The target is a polymerase beta nucleotidyltransferase domain-containing protein from Verrucomicrobiota.

Target sequence: MSVEGISELKETAVAYQAAVQFPALNDPRYPVHRVARSLDPYLRVIVERFQPERIILFGSYAYGQPDEHSDFDLLIIRRNIISEKASNMEIAGAFWDVPGQRPSFTILSKTPERIADRLAVKSPFYEEILGKGLEVYVAS

Starting nanobody, numbered sequentially along its chain: EVQLVESGGGLVQAGGSLRLFCAASGFTSDDYTAAWLRQAPGKRREWVALIDSDGDTVYADSVKDRFTISRDNAKNTVSLQMNSLKPEDTAIYFCARLEASNNELWGQGTQVTVSS

Predicted complex (target, then binder):
């Protein structure tokens, strides 16, 4: 194999193995930092399979006091979903591909337009999530 | 103690059909989400179909309009009807359930082989 062929294989392998990172999970101001390894592979599956615009962690792992029964609460902002329930089910389906003991999740899928509508009417629920939640992923 | 048991796997010609069944080996509530997954030789395991406790379903793109997941709560079974089978569908098929308690149940898998 030529030097050029080896270089091409290495570039391809690097691009293939480049994985999205979630540095916000390691911010010690948020309770989730203590369990970042448990959440990280699930966020990776969501991003790789569904290319969301944003993922926001809310609830006890963002601004509360989680215990071993607490859910990871995720708001997943995606375009062009047919229905919010179907999107939630597709994401939950993809979690089966992650090995090991799965944590409990609450998944909320919304389009950017739906989020804008909820904020326009000053929904307390969405104002709390977007104001206090931890933005763990934003698309480039 | 509750275990899932798959059946209905086998050899089938391309274009053919096969129906897989998944039965629980004891009493469970109906409050679960069930999935069929598959693992082809040399590939990682992937989900193909999912049905929730309301009976709503989602499918992987590769099997949409060809596969149908269904559940029969009276018999405590989940099934997968597979139509228009392709050689690429050759895999070990697993059933799984996620109970409301977050308890996961898995079957041992059944081989489906689609010959050309």
């Amino acid at each position: 194999m030529s030097v050029e062929g080896i270089s091409e294989l290495k570039e391809t392998a690097v691009a293939y193995q480049a994985a999205v990172q979630f540095p916000a999970l390691n911010d010690p101001r948020y309770p989730v930092h203590r369990v970042a390894r448990s959440l990280d592979p699930y966020l990776r599956v969501i991003v790789e399979r569904f290319q969301p615009e944003r993922i926001i962690l809310f609830g006890s792992y963002a601004y509360g006091q989680p215990d071993e029964h607490s859910d990871f609460d995720l708001l997943i902002i995606r375009r062009n979903i047919i229905s919010e329930k179907a999107s939630n089910m597709e994401i939950a389906g993809a979690f089966w591909d992650v090995p090991g003991q799965r944590p409990s999740f609450t998944i909320l899928s919304k389009t950017p337009e739906r989020i804008a509508d909820r904020l326009a009417v000053k929904s307390p629920f969405y104002e709390e999530i977007l104001g206090k939640g931890l933005e763990v992923y934003v698309a480039s | 103690e509750v275990q899932l048991v798959e059946s209905g796997g086998g050899l089938v010609q391309a274009g053919g059909s096969l129906r897989l069944f998944c039965a629980a080996s004891g009493f469970t509530s109906d409050d679960y989400t069930a999935a069929w997954l598959r693992q082809a030789p040399g590939k990682r395991r992937e989900w193909v179909a999912l049905i929730d406790s309301d009976g709503d379903t989602v499918y992987a793109d590769s099997v949409k309009d060809r596969f149908t997941i269904s559940r029969d709560n009276a018999k405590n079974t989940v099934s997968l009807q597979m139509n228009s089978l392709k050689p690429e569908d050759t895999a070990i098929y697993f059933c799984a359930r996620l109970e409301a308690s977050n308890n996961e149940l898995w079957g041992q898998g059944t081989q489906v082989t689609v010959s050309s």

All structures here are computer models, and the binding effects are predicted from them rather than measured.

## Trial 1: A35V

Q: Binder A35, in CDR1, rests against target W96. How is the A35V variant predicted to fare compared with its parent, the starting design?

A: It is predicted to fare better, and becomes the parent. V35 still meets target W96, and its larger nonpolar side chain probably fits the indole ring more snugly. Elsewhere, binder L50 gains contact with target A92, and binder R44 no longer sits near the like-charged target R49.

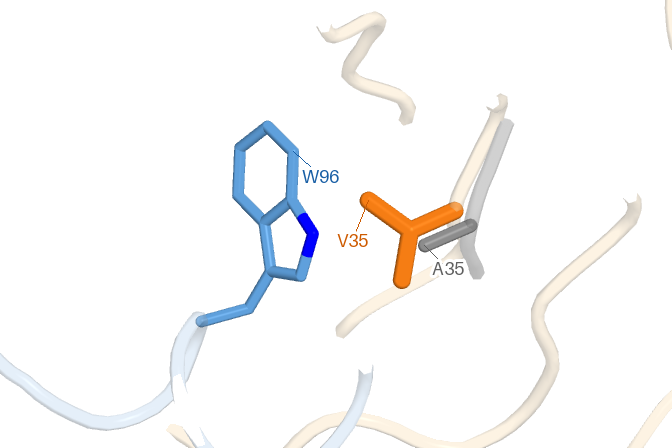
A35V beside target W96, with the old side chain gray, the new one orange and the target residue blue. In every panel, a dashed line is a polar contact in that particular model; a bond that most other predictions lack is treated as absent in the text.

## Trial 2: V35A+D52N

Q: Binder V35 touches target W96, while D52 in CDR2 forms a salt bridge with target K85 and lies against M89. In which direction is V35A+D52N expected to shift affinity?

A: Downward; predicted affinity drops sharply, and the parent stays. A35 still touches target W96 and N52 still touches target M89, but binder positions 52 and 54 both lose their salt bridges to K85. Because the trial also undoes A35V, the drop cannot be assigned to D52N alone.

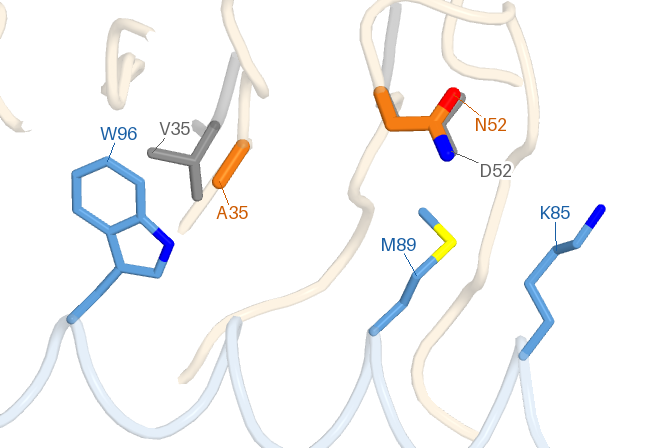
V35A+D52N with target K85, M89 and W96.

## Trial 3: D52N+V58A

Q: In CDR2, binder D52 pairs with target K85 and touches M89, and binder V58 lies against target A86, M89 and E90. What happens to modelled binding when the binder carries D52N+V58A?

A: Binding is predicted to improve, and both changes enter the parent. N52 keeps target M89, A58 keeps target M89 and E90, and binder K64 gains a salt bridge to E90. Binder positions 52 and 54 again lose their bridges to K85, and binder N102 eases away from target S104. Those bridges therefore seem dispensable. The smaller alanine may let the binder settle toward E90, though V58A is not tested alone.

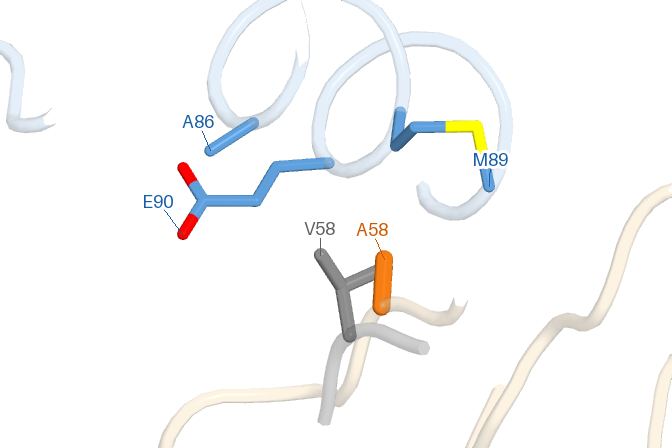
V58A with target A86, M89 and E90.

## Trial 4: D56Q

Q: Binder D56, in CDR2, sits against target K85 and M89 and forms a salt bridge with the lysine. What happens to computed affinity when D56Q is introduced?

A: Computed affinity falls steeply, so D56 stays. The variant cannot be placed reliably on the target, leaving its contacts unknown. Glutamine is longer and neutral, and losing the remaining charge partner of K85 is a plausible cause.

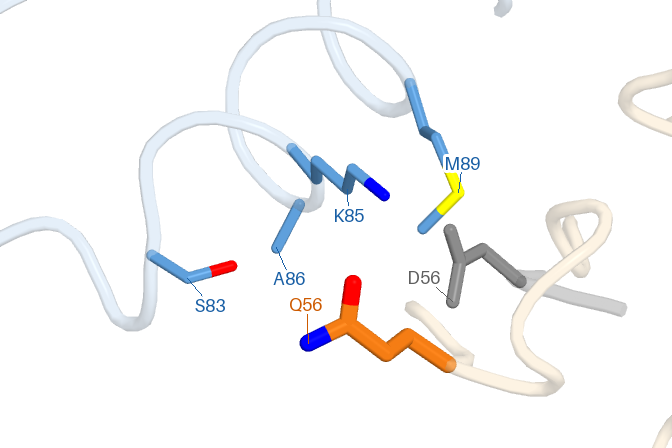
D56Q with target S83, K85, A86 and M89.

## Trial 5: D56N

Q: D56N puts a similarly sized amide in place of the binder aspartate that meets target K85 and M89. What is it expected to do to binding?

A: It greatly impairs predicted binding, and the parent is kept. No dependable binding arrangement emerges. Since asparagine nearly preserves the shape of aspartate, the result points to the negative charge as important here.

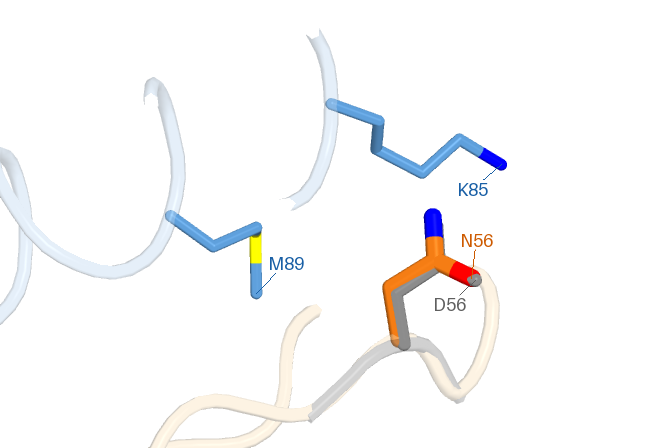
D56N laid onto the parent's pose, with target K85 and M89.

## Trial 6: V35L+N102S

Q: Binder V35 leans on target W96, and N102 in CDR3 only grazes target S104. Does V35L+N102S make the modelled binder less effective?

A: Yes, it is predicted to be far less effective, and neither change is kept. The modelled complex is too uncertain to read. Leucine may overfill the space beside W96, but its effect cannot be separated from that of N102S.

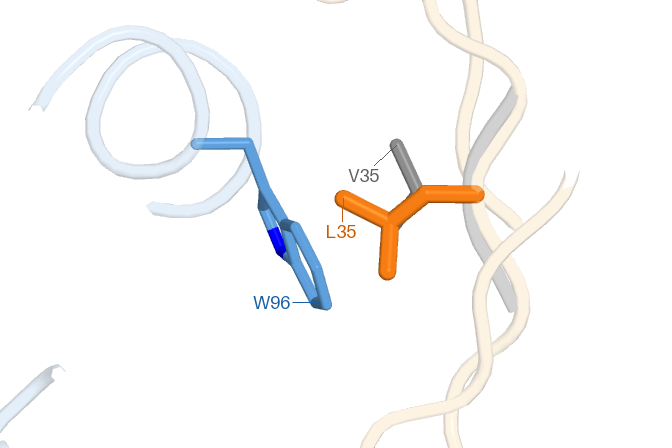
V35L laid onto the parent's pose, with target W96.

## Trial 7: T57I

Q: Binder T57, in CDR2, makes only glancing contact with target M89. How is the T57I variant expected to fare compared with the parent?

A: It fares about equally in the prediction, and T57 stays. I57 also just brushes M89, so the added hydrophobic surface probably finds little to bury against.

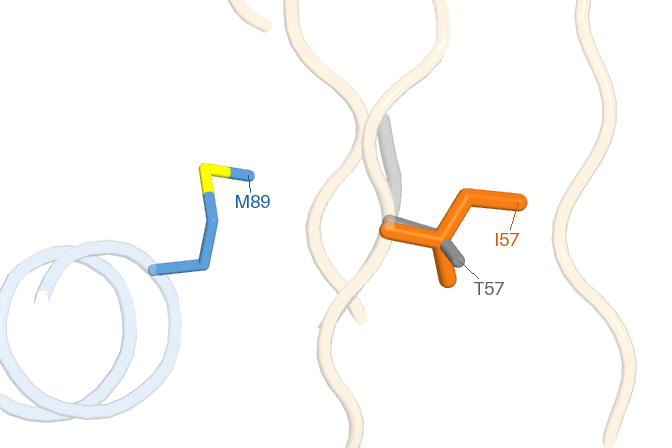
T57I with target M89.

## Trial 8: D56E+L98F

Q: Binder D56 pairs with target K85 and touches M89, while L98 in CDR3 rests on target W96. Which way does D56E+L98F shift predicted affinity?

A: Downward; affinity is expected to drop a long way, and the parent stands. No trustworthy pose is found. Glutamate keeps the charge but may carry it too far out, or phenylalanine may crowd W96. Either change, or both, could be responsible.

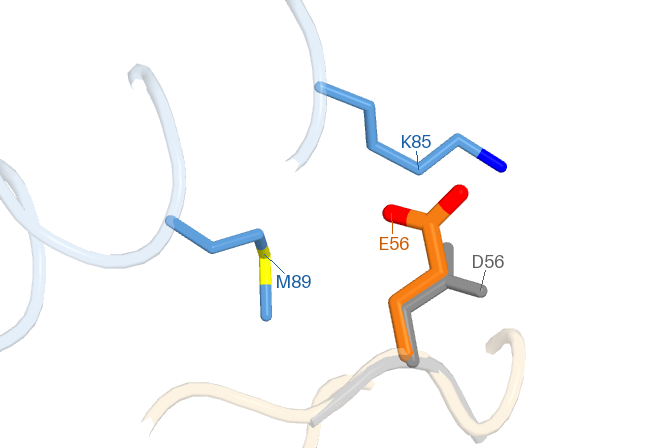
D56E laid onto the parent's pose, with target K85 and M89.

## Trial 9: D56H

Q: Binder D56 offers a carboxylate to target K85 and lies beside target M89. What happens to modelled binding when the binder carries D56H?

A: Binding is predicted to deteriorate badly, so D56 remains. The variant's position on the target is unresolved. Histidine is bulky and mostly neutral, so like the amides it probably cannot replace the salt bridge.

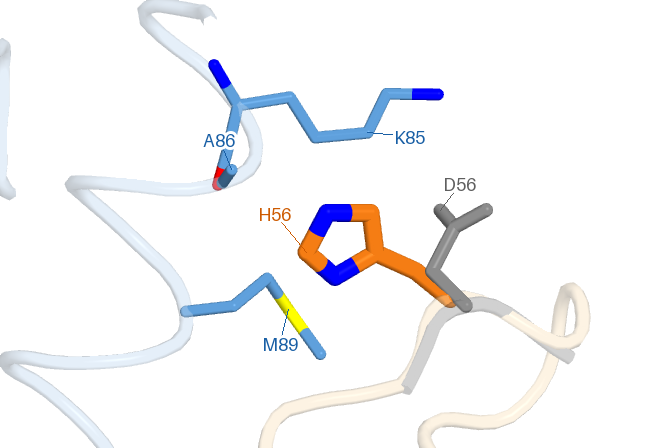
D56H laid onto the parent's pose, with target K85, A86 and M89.

## Trial 10: L98R

Q: In the parent, binder L98 contacts only target W96. What happens to computed affinity when L98R is introduced?

A: Computed affinity rises, and L98R joins the parent. R98 lies against target W96 and R102, and hydrogen-bonds to target S104 and the backbone of target R102 and P103. Binder E104 also gains packing against R102. Arginine's long stem probably stands in for leucine while its polar tip grips the target loop, which apparently outweighs the nearby positive charge of R102.

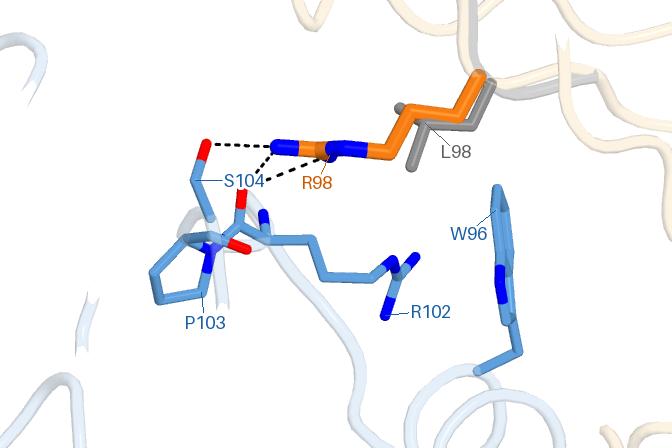
L98R with target W96, R102, P103 and S104.

## Trial 11: R97W

Q: Binder R97, in CDR3, scarcely reaches target W96. What is R97W expected to do to binding?

A: It leaves predicted binding roughly unchanged and is not carried forward. W97 makes no consistent contact with the target, and binder E104 loses its packing against target R102. Position 97 seems to contribute little to the interface with either side chain.

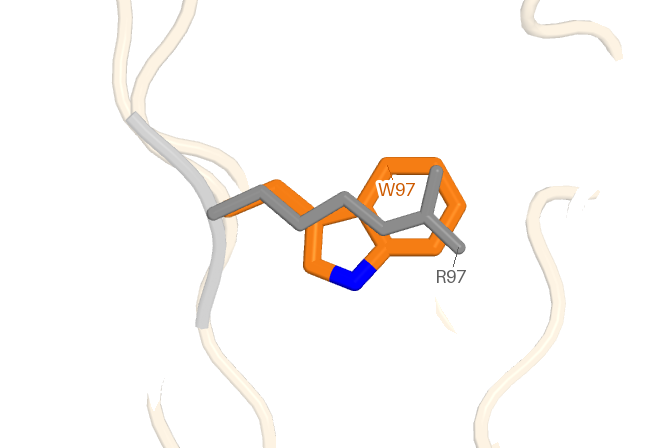
R97W, with no target residue close enough to be drawn.

## Trial 12: L50D

Q: Binder L50, in CDR2, nestles against target M89 and A92. Does L50D make the modelled binder less effective?

A: Yes, it is predicted to be much less effective, and L50 stays. The model gives no reliable placement. A likely reason is that aspartate removes hydrophobic contact and puts a charge against a nonpolar patch, where shedding water is costly.

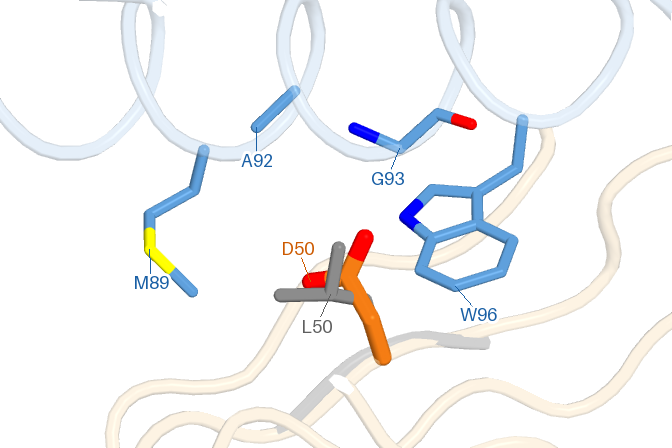
L50D laid onto the parent's pose, with target M89, A92, G93 and W96.

## Trial 13: T57N

Q: Binder T57 only skims target M89. How is the T57N variant predicted to fare against the parent?

A: It is predicted to fare about equally, and the parent is retained. N57 touches M89 just as lightly, while binder L50 picks up target G93. With both isoleucine and asparagine tolerated, position 57 appears peripheral.

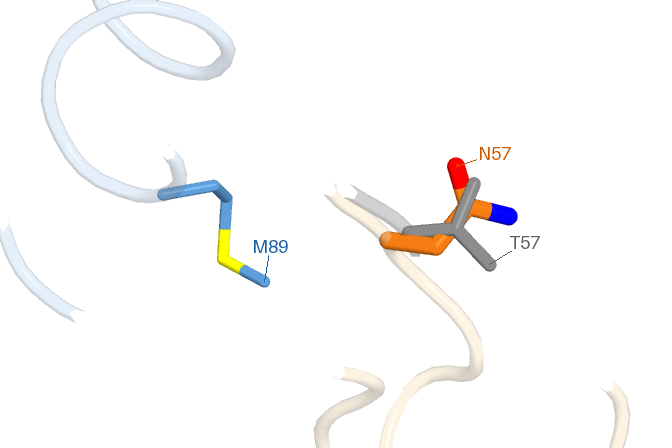
T57N with target M89.

## Trial 14: R98K+E104F

Q: Binder R98 and E104, in CDR3, both touch target W96 and R102. R98 also hydrogen-bonds to the target loop from R102 to S104, and E104 forms a salt bridge with R102. In which direction is R98K+E104F expected to shift affinity?

A: Downward; predicted affinity drops greatly, and neither change is kept. K98 retains only target W96, probably because lysine cannot reproduce arginine's spread of hydrogen bonds. F104 still touches target W96 and R102 but forms no salt bridge, and binder A58 loses target E90. The lost polar contacts likely explain the drop, though each change's share is unknown.

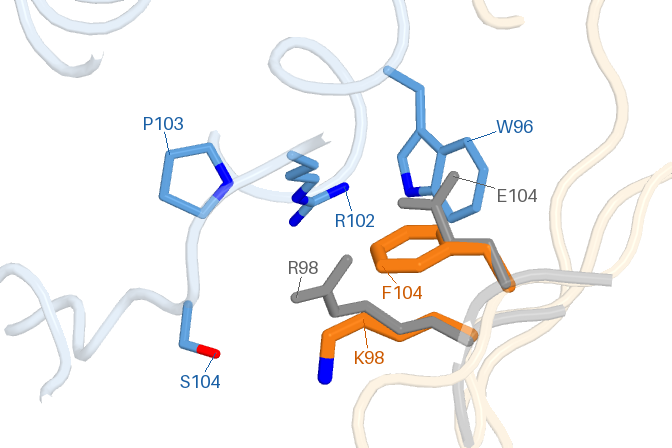
R98K+E104F with target W96, R102, P103 and S104.

## Trial 15: V35Y+A58Q

Q: Binder V35 meets target W96, and binder A58 meets target M89 and E90. What happens to modelled binding when the binder carries V35Y+A58Q?

A: Binding is predicted to deteriorate severely, and the parent stays. The pose is too uncertain to assign contacts. Both changes add bulk where small side chains face the target, so crowding at either site is plausible.

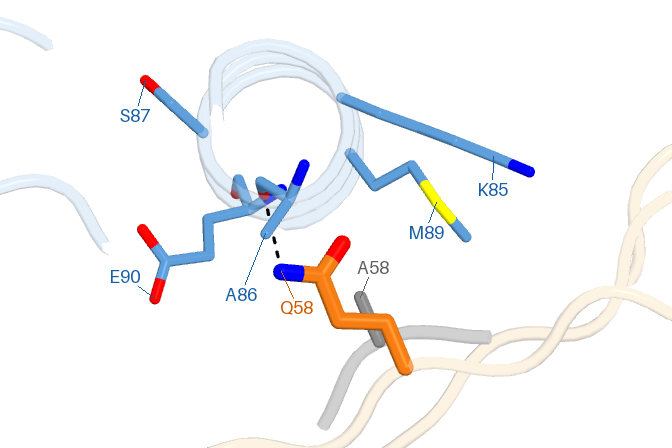
A58Q with target K85, A86, S87, M89 and E90.

## The resulting design

The best design overall is the parent from trial 10. It carries A35V+D52N+V58A+L98R and is predicted to bind far better than the start, with a confidently modelled interface.

Final sequence: EVQLVESGGGLVQAGGSLRLFCAASGFTSDDYTAVWLRQAPGKRREWVALINSDGDTAYADSVKDRFTISRDNAKNTVSLQMNSLKPEDTAIYFCARREASNNELWGQGTQVTVSS

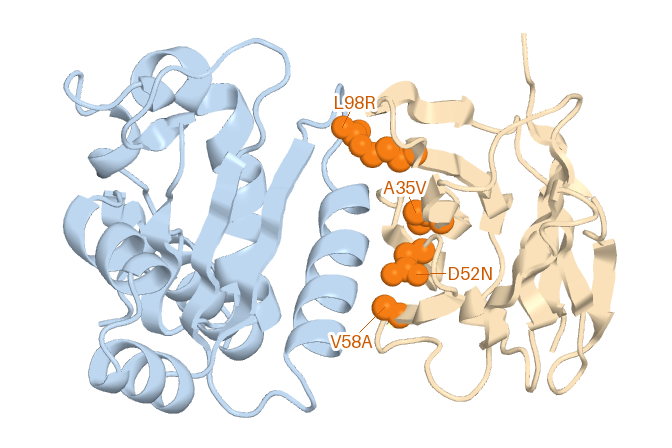
The final complex, with the target pale blue, the binder pale orange and the side chains that differ from the start as orange spheres.

## What this target wants

The predictions favor a largely nonpolar cradle for target W96, formed by binder V35, L37, A96 and W106 together with R98 and E104. At position 35, valine is preferred to alanine. Leucine and tyrosine appear only in strongly disfavored pairs of changes, so more bulk there looks risky.

Along the target helix, the models place binder W47 against G93 and A94, with a backbone hydrogen bond to D97. They favor hydrophobic L50 over an acid against target M89 and A92, and the combination of binder N52 and a small A58 beside M89, with binder K64 pairing with target E90. Target K85 calls for aspartate at binder position 56: glutamine, asparagine and histidine are all strongly disfavored, as is glutamate when paired with L98F.

At the target loop from R102 to S104, the predictions favor arginine at binder position 98 for its hydrogen bonds, alongside the salt bridge from binder E104, and argue against replacing the two together. Binder positions 57 and 97 tolerate the changes tried but offer no predicted gain.